# An Acidic Helix Beside an Aromatic Loop: Fitting a Nanobody to a C39-like Peptidase Domain

How does a small binder hold a surface that is strongly charged on one side and aromatic on the other? That is the problem posed by this Peptidase C39-like domain-containing protein from an unclassified member of the Queuovirinae. The binder is a nanobody. Everything said here about structure or binding comes from computation, not from measurement.

Target: MMQHLMQPTPDSCMATCMGMIVGLSADQAYNEFHERLYYKRDKGEWYDDILDEYKIPYSYGHPRKNTIFGDAIFILTTPSLNMKGGTHAILALSTFEGNIRILDPIRGWPLKKYYVWGEPNLPNEVELTSWSVDLIIPARLEVK

Starting nanobody: EVQLVESGGGLVQAGGSLRLSCVASGITFGNYRGAWYRQPPGNERDWVATIVGNRILYADSVKGRFTVSRDNAKNTLYLQMNSLEPEDTATYYCWDKEADIWGQGTLVTVSS

The two are predicted to dock like this:
């Protein structure tokens, strides 16, 4: 079962998503990936470079479709709930049975809102209703 | 057969503009990763800009001056270059990550 990681800084959601996928700690993922993904100005690196290094197969999300379906991990871009006008990276874990679980790297921060799938049950939960699909990673997942 | 063909290079004075095109055949530019790189004379190839899905990323040296766009109907990736500087002189290449191929390049010379 993929474990949720809490991003160690306000701006490290992308690195933390990669940490969850490749099985690093939040601090290890920050140290390995944050500079490459967030400050990538002169290198042009993105998630696919990291997935290639770890030999993890993937497909790119379609620009006009945001469907979350099948046995896969979806890397999503969403509107930021905590930075006006910004974007935020999260994971959606999906099964062919239609079960979907959101892993939002900001979850666990005091006073910060985070995305969930479906009806919110806690004050800081927000229903995910808007996203684009960045990458799709085929995987058999145990989602409750 | 998969091919990328760049065009639109030439000689331009500093402060000027050029639009480069990269036409793909044998593949379809979709939401896969395409990029522009450049190789200044006597130097290694540098990243310029990437378009992947809904994301567009720019190297700091070109941000605000260069714009990438894609025309899926023409299967073409564009690089609009404005406010050109002599340091932008290079052979410009497009690259497709899925096929792992490069175009042959188009030379841009910016005179002072």
């Amino acid at each position: 079962m993929m474990q949720h990681l809490m991003q160690p800084t306000p701006d490290s959601c992308m690195a933390t998503c990669m940490g969850m996928i490749v099985g690093l700690s939040a601090d290890q993922a920050y140290n390995e990936f944050h500079e490459r993904l967030y400050y990538k100005r002169d290198k042009g690196e993105w998630y696919d470079d990291i997935l290639d290094e770890y030999k993890i197969p993937y497909s790119y999300g379609h620009p006009r479709k945001n469907t979350i379906f099948g046995d896969a991990i979806f890397i999503l871009t969403t509107p930021s709930l905590n930075m006006k006008g910004g974007t935020h990276a999260i994971l959606a874990l999906s099964t062919f049975e239609g079960n979907i679980r959101i892993l939002d790297p900001i979850r666990g921060w005091p006073l910060k809102k985070y995305y969930v799938w479906g009806e919110p049950n806690l004050p800081n939960e927000v229903e995910l209703t808007s996203w684009s699909v960045d990458l799709i990673i085929p995987a058999r997942l145990e989602v409750k | 057969e998969v091919q990328l063909v760049e065009s639109g290079g030439g000689l331009v004075q500093a402060g000027g503009s050029l639009r480069l095109s990269c036409v793909a055949s044998g593949i379809t530019f979709g939401n896969y990763r395409g990029a522009w790189y450049r190789q200044p004379p006597g130097n290694e190839r540098d990243w310029v800009a990437t378009i992947v899905g809904n994301r567009i990323l720019y190297a700091d040296s070109v941000k605000g001056r260069f714009t990438v766009s894609r025309d899926n109907a023409k299967n073409t990736l564009y690089l609009q270059m404005n406010s050109l500087e002599p340091e932008d002189t290079a052979t410009y290449y497009c690259w497709d990550k899925e096929a792992d191929i490069w175009g042959q390049g188009t030379l841009v010379t910016v005179s002072s």

Residues are numbered sequentially along each chain as shown. The target's site combines acidic helix residues (D48, D49, D52), a basic stretch (R41, K43), loops carrying W46, Y60, G61, H62 and P63, and strand residues T77, S132, V133 and D134. In the starting model, the binder's R33 and K97 form salt bridges with the acids, W47 packs over R41 to G44, V52 sits against W46 and Y60, and N31 and N54 meet the loop around P63. The binder's D60 lies near the target's D42, a pairing of like charges.

## L57F + A59S

L57 in CDR2 packs on the target's K40, while nearby A59 has no steady contact. What happens when L57 becomes aromatic and A59 gains a hydroxyl?

Predicted affinity is lower, so the incumbent stays. The model gives no reliable placement for either new side chain. The bulkier ring may fit poorly, but the edits are not separated.

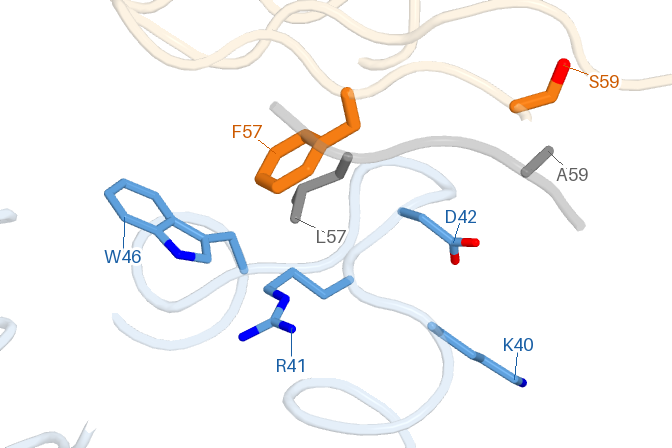
Close-up of L57F + A59S near the target's K40, R41, D42 and W46, with the old side chains gray, the new ones orange and the target's residues blue. Each close-up shows one of several predicted models, with close polar atoms joined by dashes; some don't hold up in repeat predictions, and the text doesn't count them.

## Y58P + K97N

K97 in CDR3 packs on the target's D48 and forms salt bridges with D49 and D52; Y58 in CDR2 has no steady contact. Can the interface accept a neutral N97 alongside P58?

The pair is computed to be strongly unfavorable, and the incumbent is unchanged. No dependable pose emerges. Losing a positive charge opposite three acids is a plausible cause, though P58 could contribute too.

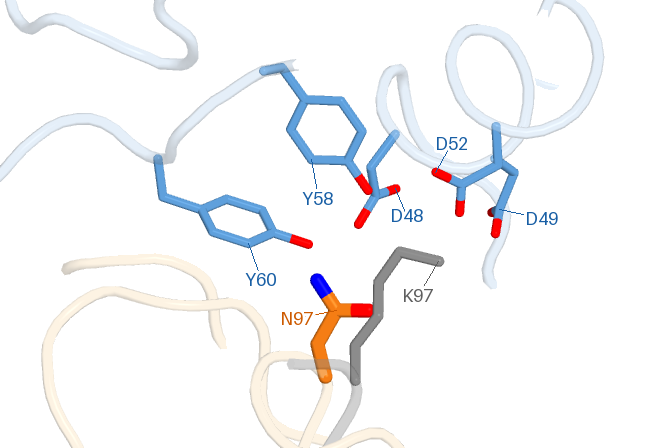
K97N laid onto the earlier design's pose, with the target's D48, D49, D52, Y58 and Y60.

## R33Q

R33 in CDR1 forms salt bridges with the target's D48 and D49, hydrogen-bonds to the backbone of G44 and packs on D48 and Y60. Is a polar but uncharged Q33 enough?

This single edit is predicted to be highly deleterious, and the incumbent stays. The binding pose is no longer predicted with confidence. Q33 can still hydrogen-bond but has no charge to offer the acids, which probably matters here.

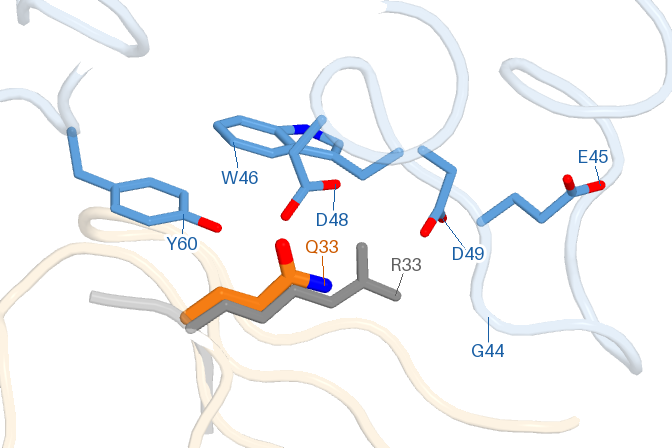
R33Q laid onto the earlier design's pose, with the target's G44, E45, W46, D48, D49 and Y60.

## N31Y + I56L

N31 in CDR1 packs on the target's Y60, G61, H62 and P63 and hydrogen-bonds to the backbone of G61. I56 in CDR2 touches nothing steadily. What follows from a large aromatic at 31 and a reshaped aliphatic at 56?

Predicted affinity is higher, and both edits carry forward. Yet Y31 makes only marginal contact with Y60, L56 still has no steady contact, and W47 no longer packs on D42. The contacts do not explain the gain.

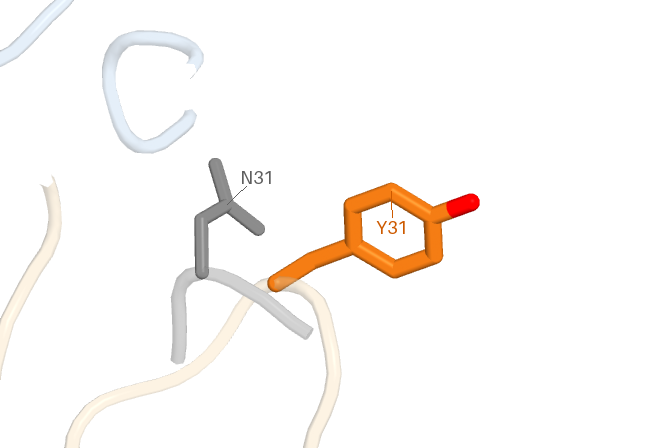
Close-up of N31Y, with the old binder laid onto the new pose and no target residue near enough to be drawn.

## Y32G + R33K

The incumbent's Y32 only grazes the target's Y60, while R33 keeps its salt bridges, its hydrogen bond to the backbone of G44 and its packing. Does the site tolerate losing the Y32 side chain while K33 supplies the charge?

The modelled interface improves, and this candidate becomes the incumbent. K33 keeps the salt bridges with D48 and D49 but not the other R33 contacts. Elsewhere, Y31 hydrogen-bonds to H62, W47 regains D42 and R55 packs on W46. Retained charge may help; the edits' separate effects are unknown.

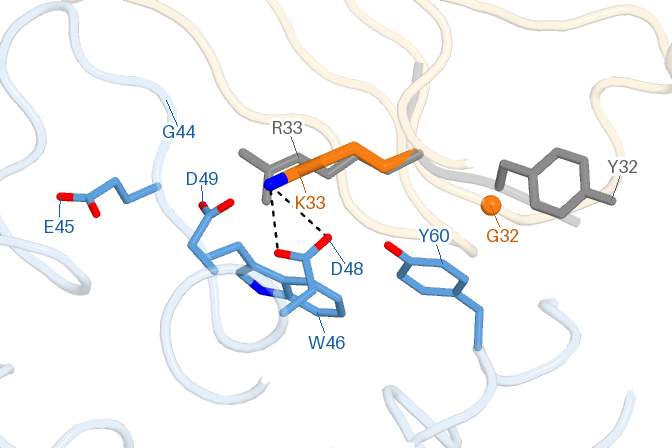
Close-up of Y32G + R33K, with the target's G44, E45, W46, D48, D49 and Y60.

## K33R + E98K

K33 now bridges the target's D48 and D49, and E98 in CDR3 has no steady contact. What does restoring R33 do when K98 arrives with it?

The pair is predicted to be neutral, and the incumbent is kept. R33 recovers its hydrogen bond to the backbone of G44 and packs on W46, D48 and Y60, but R55 loses W46 and K97 loses its salt bridge with D48. These gains and losses may offset each other; K98 remains without steady contact.

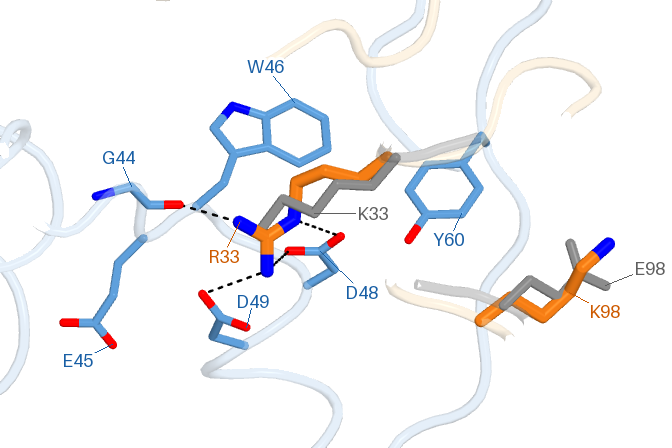
Close-up of K33R + E98K, with the target's G44, E45, W46, D48, D49 and Y60.

## Y31N + E98K

Y31 hydrogen-bonds to the target's H62 and packs on H62 and P63. Would N31, again paired with K98, serve this loop differently?

Predicted affinity is essentially unchanged, so the incumbent remains. N31 hydrogen-bonds to the backbone of Y60 and G61 and packs on Y60 and P63. One set of loop contacts seems to substitute for another, while K98 again finds no steady partner.

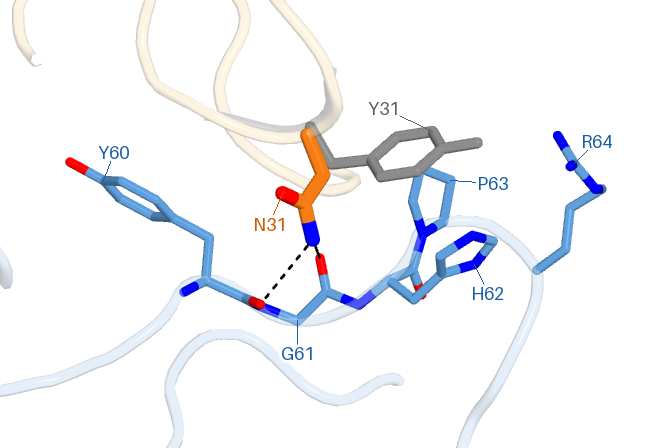
Close-up of Y31N, with the target's Y60, G61, H62, P63 and R64.

## N54P

N54 in CDR2 packs on the target's P63 and hydrogen-bonds to S132. Is a compact, nonpolar proline a fair exchange for that polar group?

The edit is computed to be favorable, and P54 is carried forward. It keeps the packing on P63 and adds D134, at the cost of the S132 hydrogen bond. Small nonpolar bulk against P63 may suit this spot, and since the edit is alone, the gain belongs to it.

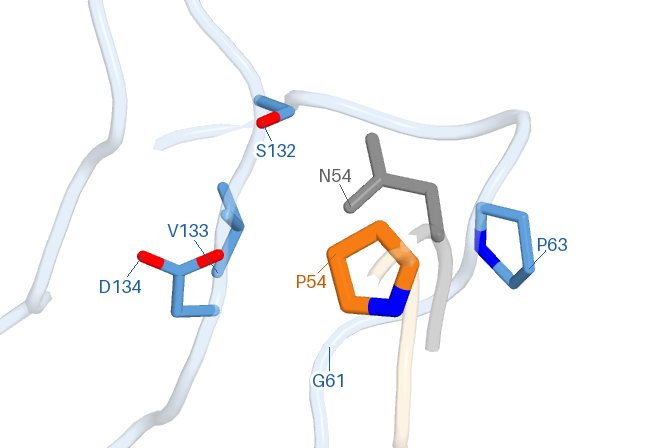
Close-up of N54P, with the target's G61, P63, S132, V133 and D134.

## Y31N + K33R

With P54 in place, Y31 still meets the target's H62 and P63, and K33 bridges D48 and D49, packs on D48 and hydrogen-bonds to the backbone of G44. What if N31 and R33 return together?

The modelled interface improves, and both edits enter the incumbent. R33 keeps K33's contacts and adds W46, Y37 hydrogen-bonds to the backbone of K43, and P54 packs on S132 and V133. N31 makes only light loop contacts; P54 loses D134, R55 loses W46 and K97 loses its D48 salt bridge. R33's larger charged group may help by reaching W46, but the pair is not separated.

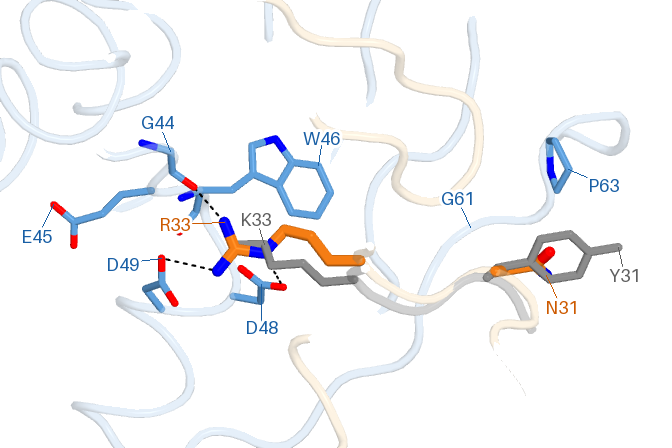
Close-up of Y31N + K33R, with the target's G44, E45, W46, D48, D49, G61 and P63.

## R33Y + R55V

R33 serves D48, D49, G44 and W46 on the target, while R55 in CDR2 hydrogen-bonds to T77 and packs on T77 and D134. Can an aromatic and a small aliphatic replace two arginines?

Predicted affinity is much lower, and the incumbent holds. Neither new residue has a trustworthy placement. Two positive charges vanish from an acidic setting, a likely but shared cause.

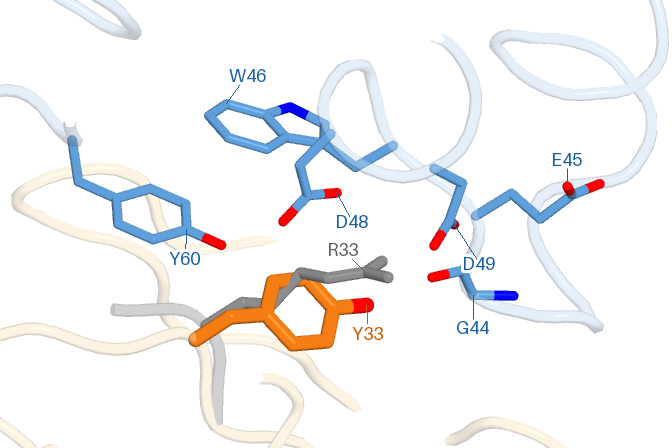
R33Y laid onto the earlier design's pose, with the target's G44, E45, W46, D48, D49 and Y60.

## P54Y

P54 packs on the target's P63, S132 and V133. Does a larger aromatic make more of this surface?

The edit is predicted to be severely deleterious, leaving the incumbent in place. Y54 retains only P63. N31 gains H62, but R33 loses W46, Y37 loses its hydrogen bond to K43, and R55 loses its packing on T77. The added size probably disturbs the fit.

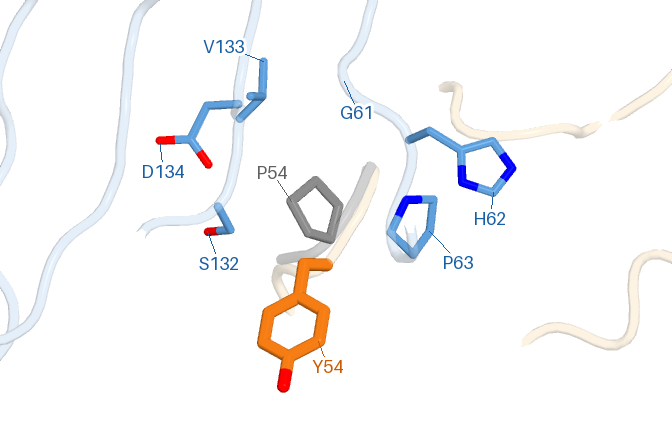
Close-up of P54Y, with the target's G61, H62, P63, S132, V133 and D134.

## R33W + R55K

R33 again holds the target's acids, G44 and W46, and R55 holds T77 and D134. If K55 preserves one charge, can W33 rely on aromatic bulk?

The modelled interface deteriorates sharply, and the incumbent stays. No credible pose supports either replacement. W33 cannot form the salt bridges, a reasonable suspect, although K55 is not cleared.

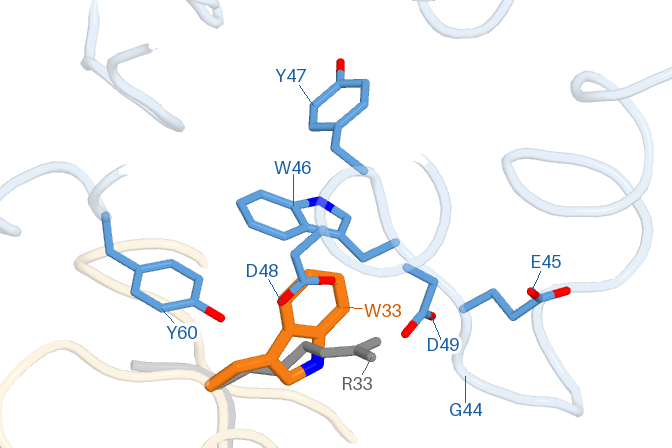
R33W laid onto the earlier design's pose, with the target's G44, E45, W46, Y47, D48, D49 and Y60.

## G53D + L57Y

G53 lightly touches the target's G61 and P63, and L57 now packs on W46. How does CDR2 respond to an acid at 53 and a phenol at 57?

The pair is computed to be very unfavorable, and the incumbent remains. Y57 keeps W46 and even adds a hydrogen bond to it, but P54 loses P63 and V133, and R55 loses D134. A new local contact does not offset the wider loss; which edit causes it is unresolved.

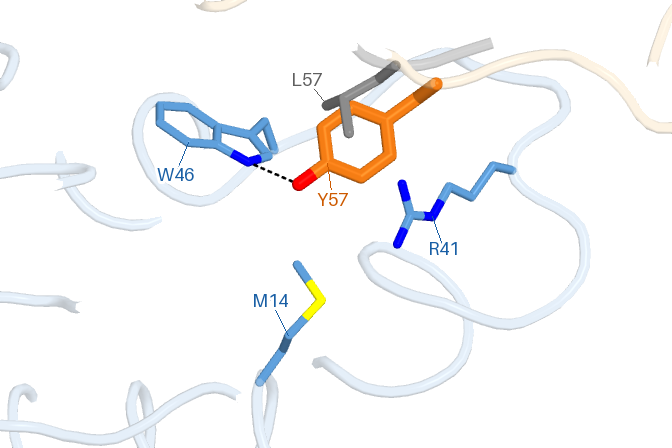
Close-up of L57Y, with the target's M14, R41 and W46.

## R33S + R55N

R33 and R55 keep their contacts with the acidic helix and the strands. Could two small polar residues take over?

Predicted affinity falls steeply, so the incumbent is retained. The binder adopts a different pose: S33 packs on the target's Y54, and N55 hydrogen-bonds to the backbone of M20 and I21. Without the two charges, the original site may lose its hold.

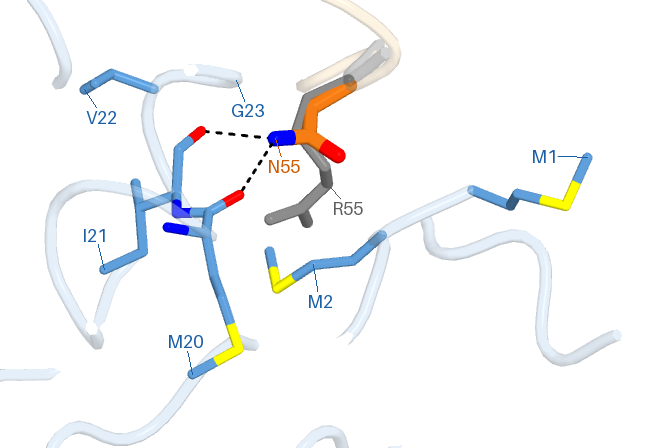
Close-up of R55N, with the old binder laid onto the new pose and the target's M1, M2, M20, I21, V22 and G23.

## R33P

R33 still joins salt bridges to D48 and D49 with packing on W46 and D48 and a hydrogen bond to the backbone of G44. Can proline stand here?

Alone, this edit is predicted to be strongly deleterious, and the incumbent is unchanged. The pose becomes uncertain. P33 is uncharged and cannot replace the salt bridges, the simplest likely reason.

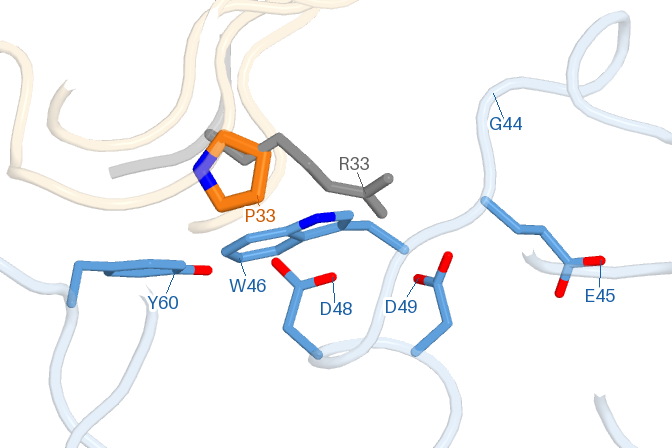
R33P laid onto the earlier design's pose, with the target's G44, E45, W46, D48, D49 and Y60.

## G32D + V52I

G32 scarcely meets the target's Y60, whereas V52 packs on W46 and Y60. What do an added acid and a slightly longer aliphatic do?

The modelled interface becomes far worse, and the incumbent stands. D32 packs on Y60 and I52 keeps both aromatic contacts, but R33 loses W46, Y37 loses K43 and P54 loses V133. D60 again sits near D42, though its backbone hydrogen-bonds there. Extra negative charge near an acidic site may hurt, but the edits are not separated.

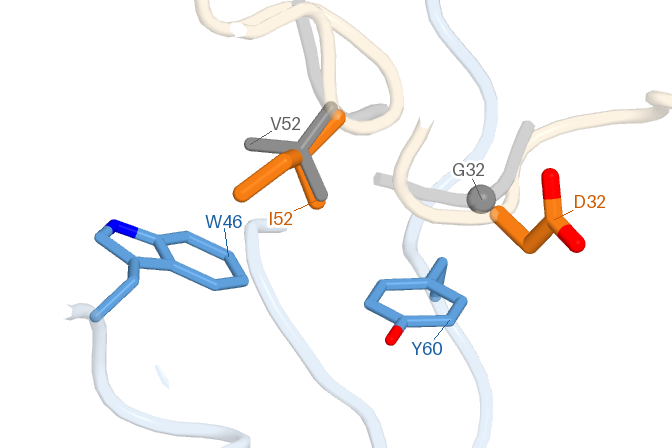
Close-up of G32D + V52I, with the target's W46 and Y60.

## The Best Design

The best design is the candidate that brought back N31 and R33 together. It differs from the start by Y32G, N54P and I56L, and its predicted affinity is far higher.

Final nanobody: EVQLVESGGGLVQAGGSLRLSCVASGITFGNGRGAWYRQPPGNERDWVATIVGPRLLYADSVKGRFTVSRDNAKNTLYLQMNSLEPEDTATYYCWDKEADIWGQGTLVTVSS

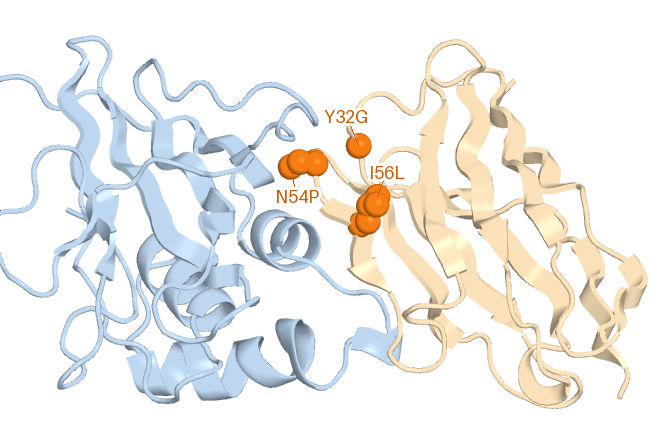
The whole final complex, with the target pale blue, the binder pale orange and the side chains that differ from the start shown as orange spheres.

## What This Target Wants from a Binder

The predictions favor positive charge facing the acidic helix. At 33, Q and P each fail alone, and Y, W and S fail alongside changes at 55. K and R both appear in improved designs, so charge looks essential, while any advantage of R over K remains unproven. K97 faces the same acids; its only replacement, N, fails together with Y58P. R55 contacts T77 and D134, but its own importance is never isolated.

Beside P63, position 54 favors compact, nonpolar P over N, and strongly disfavors bulky Y. At 57, L packs on W46, and the aromatic replacements F and Y both lose, though always with a partner edit. V52 also covers W46 and Y60, and W47 spans R41 to G44; neither is tested alone.

Position 31 accepts N or Y. G32 belongs to an improved pair and D32 to a failed one, so avoiding an acid there is sensible but unproven. L56 and K98 make no steady contact, and their separate effects are unknown. The predictions favor keeping the basic anchors, using compact nonpolar groups around W46 and P63, and avoiding bulk at 54.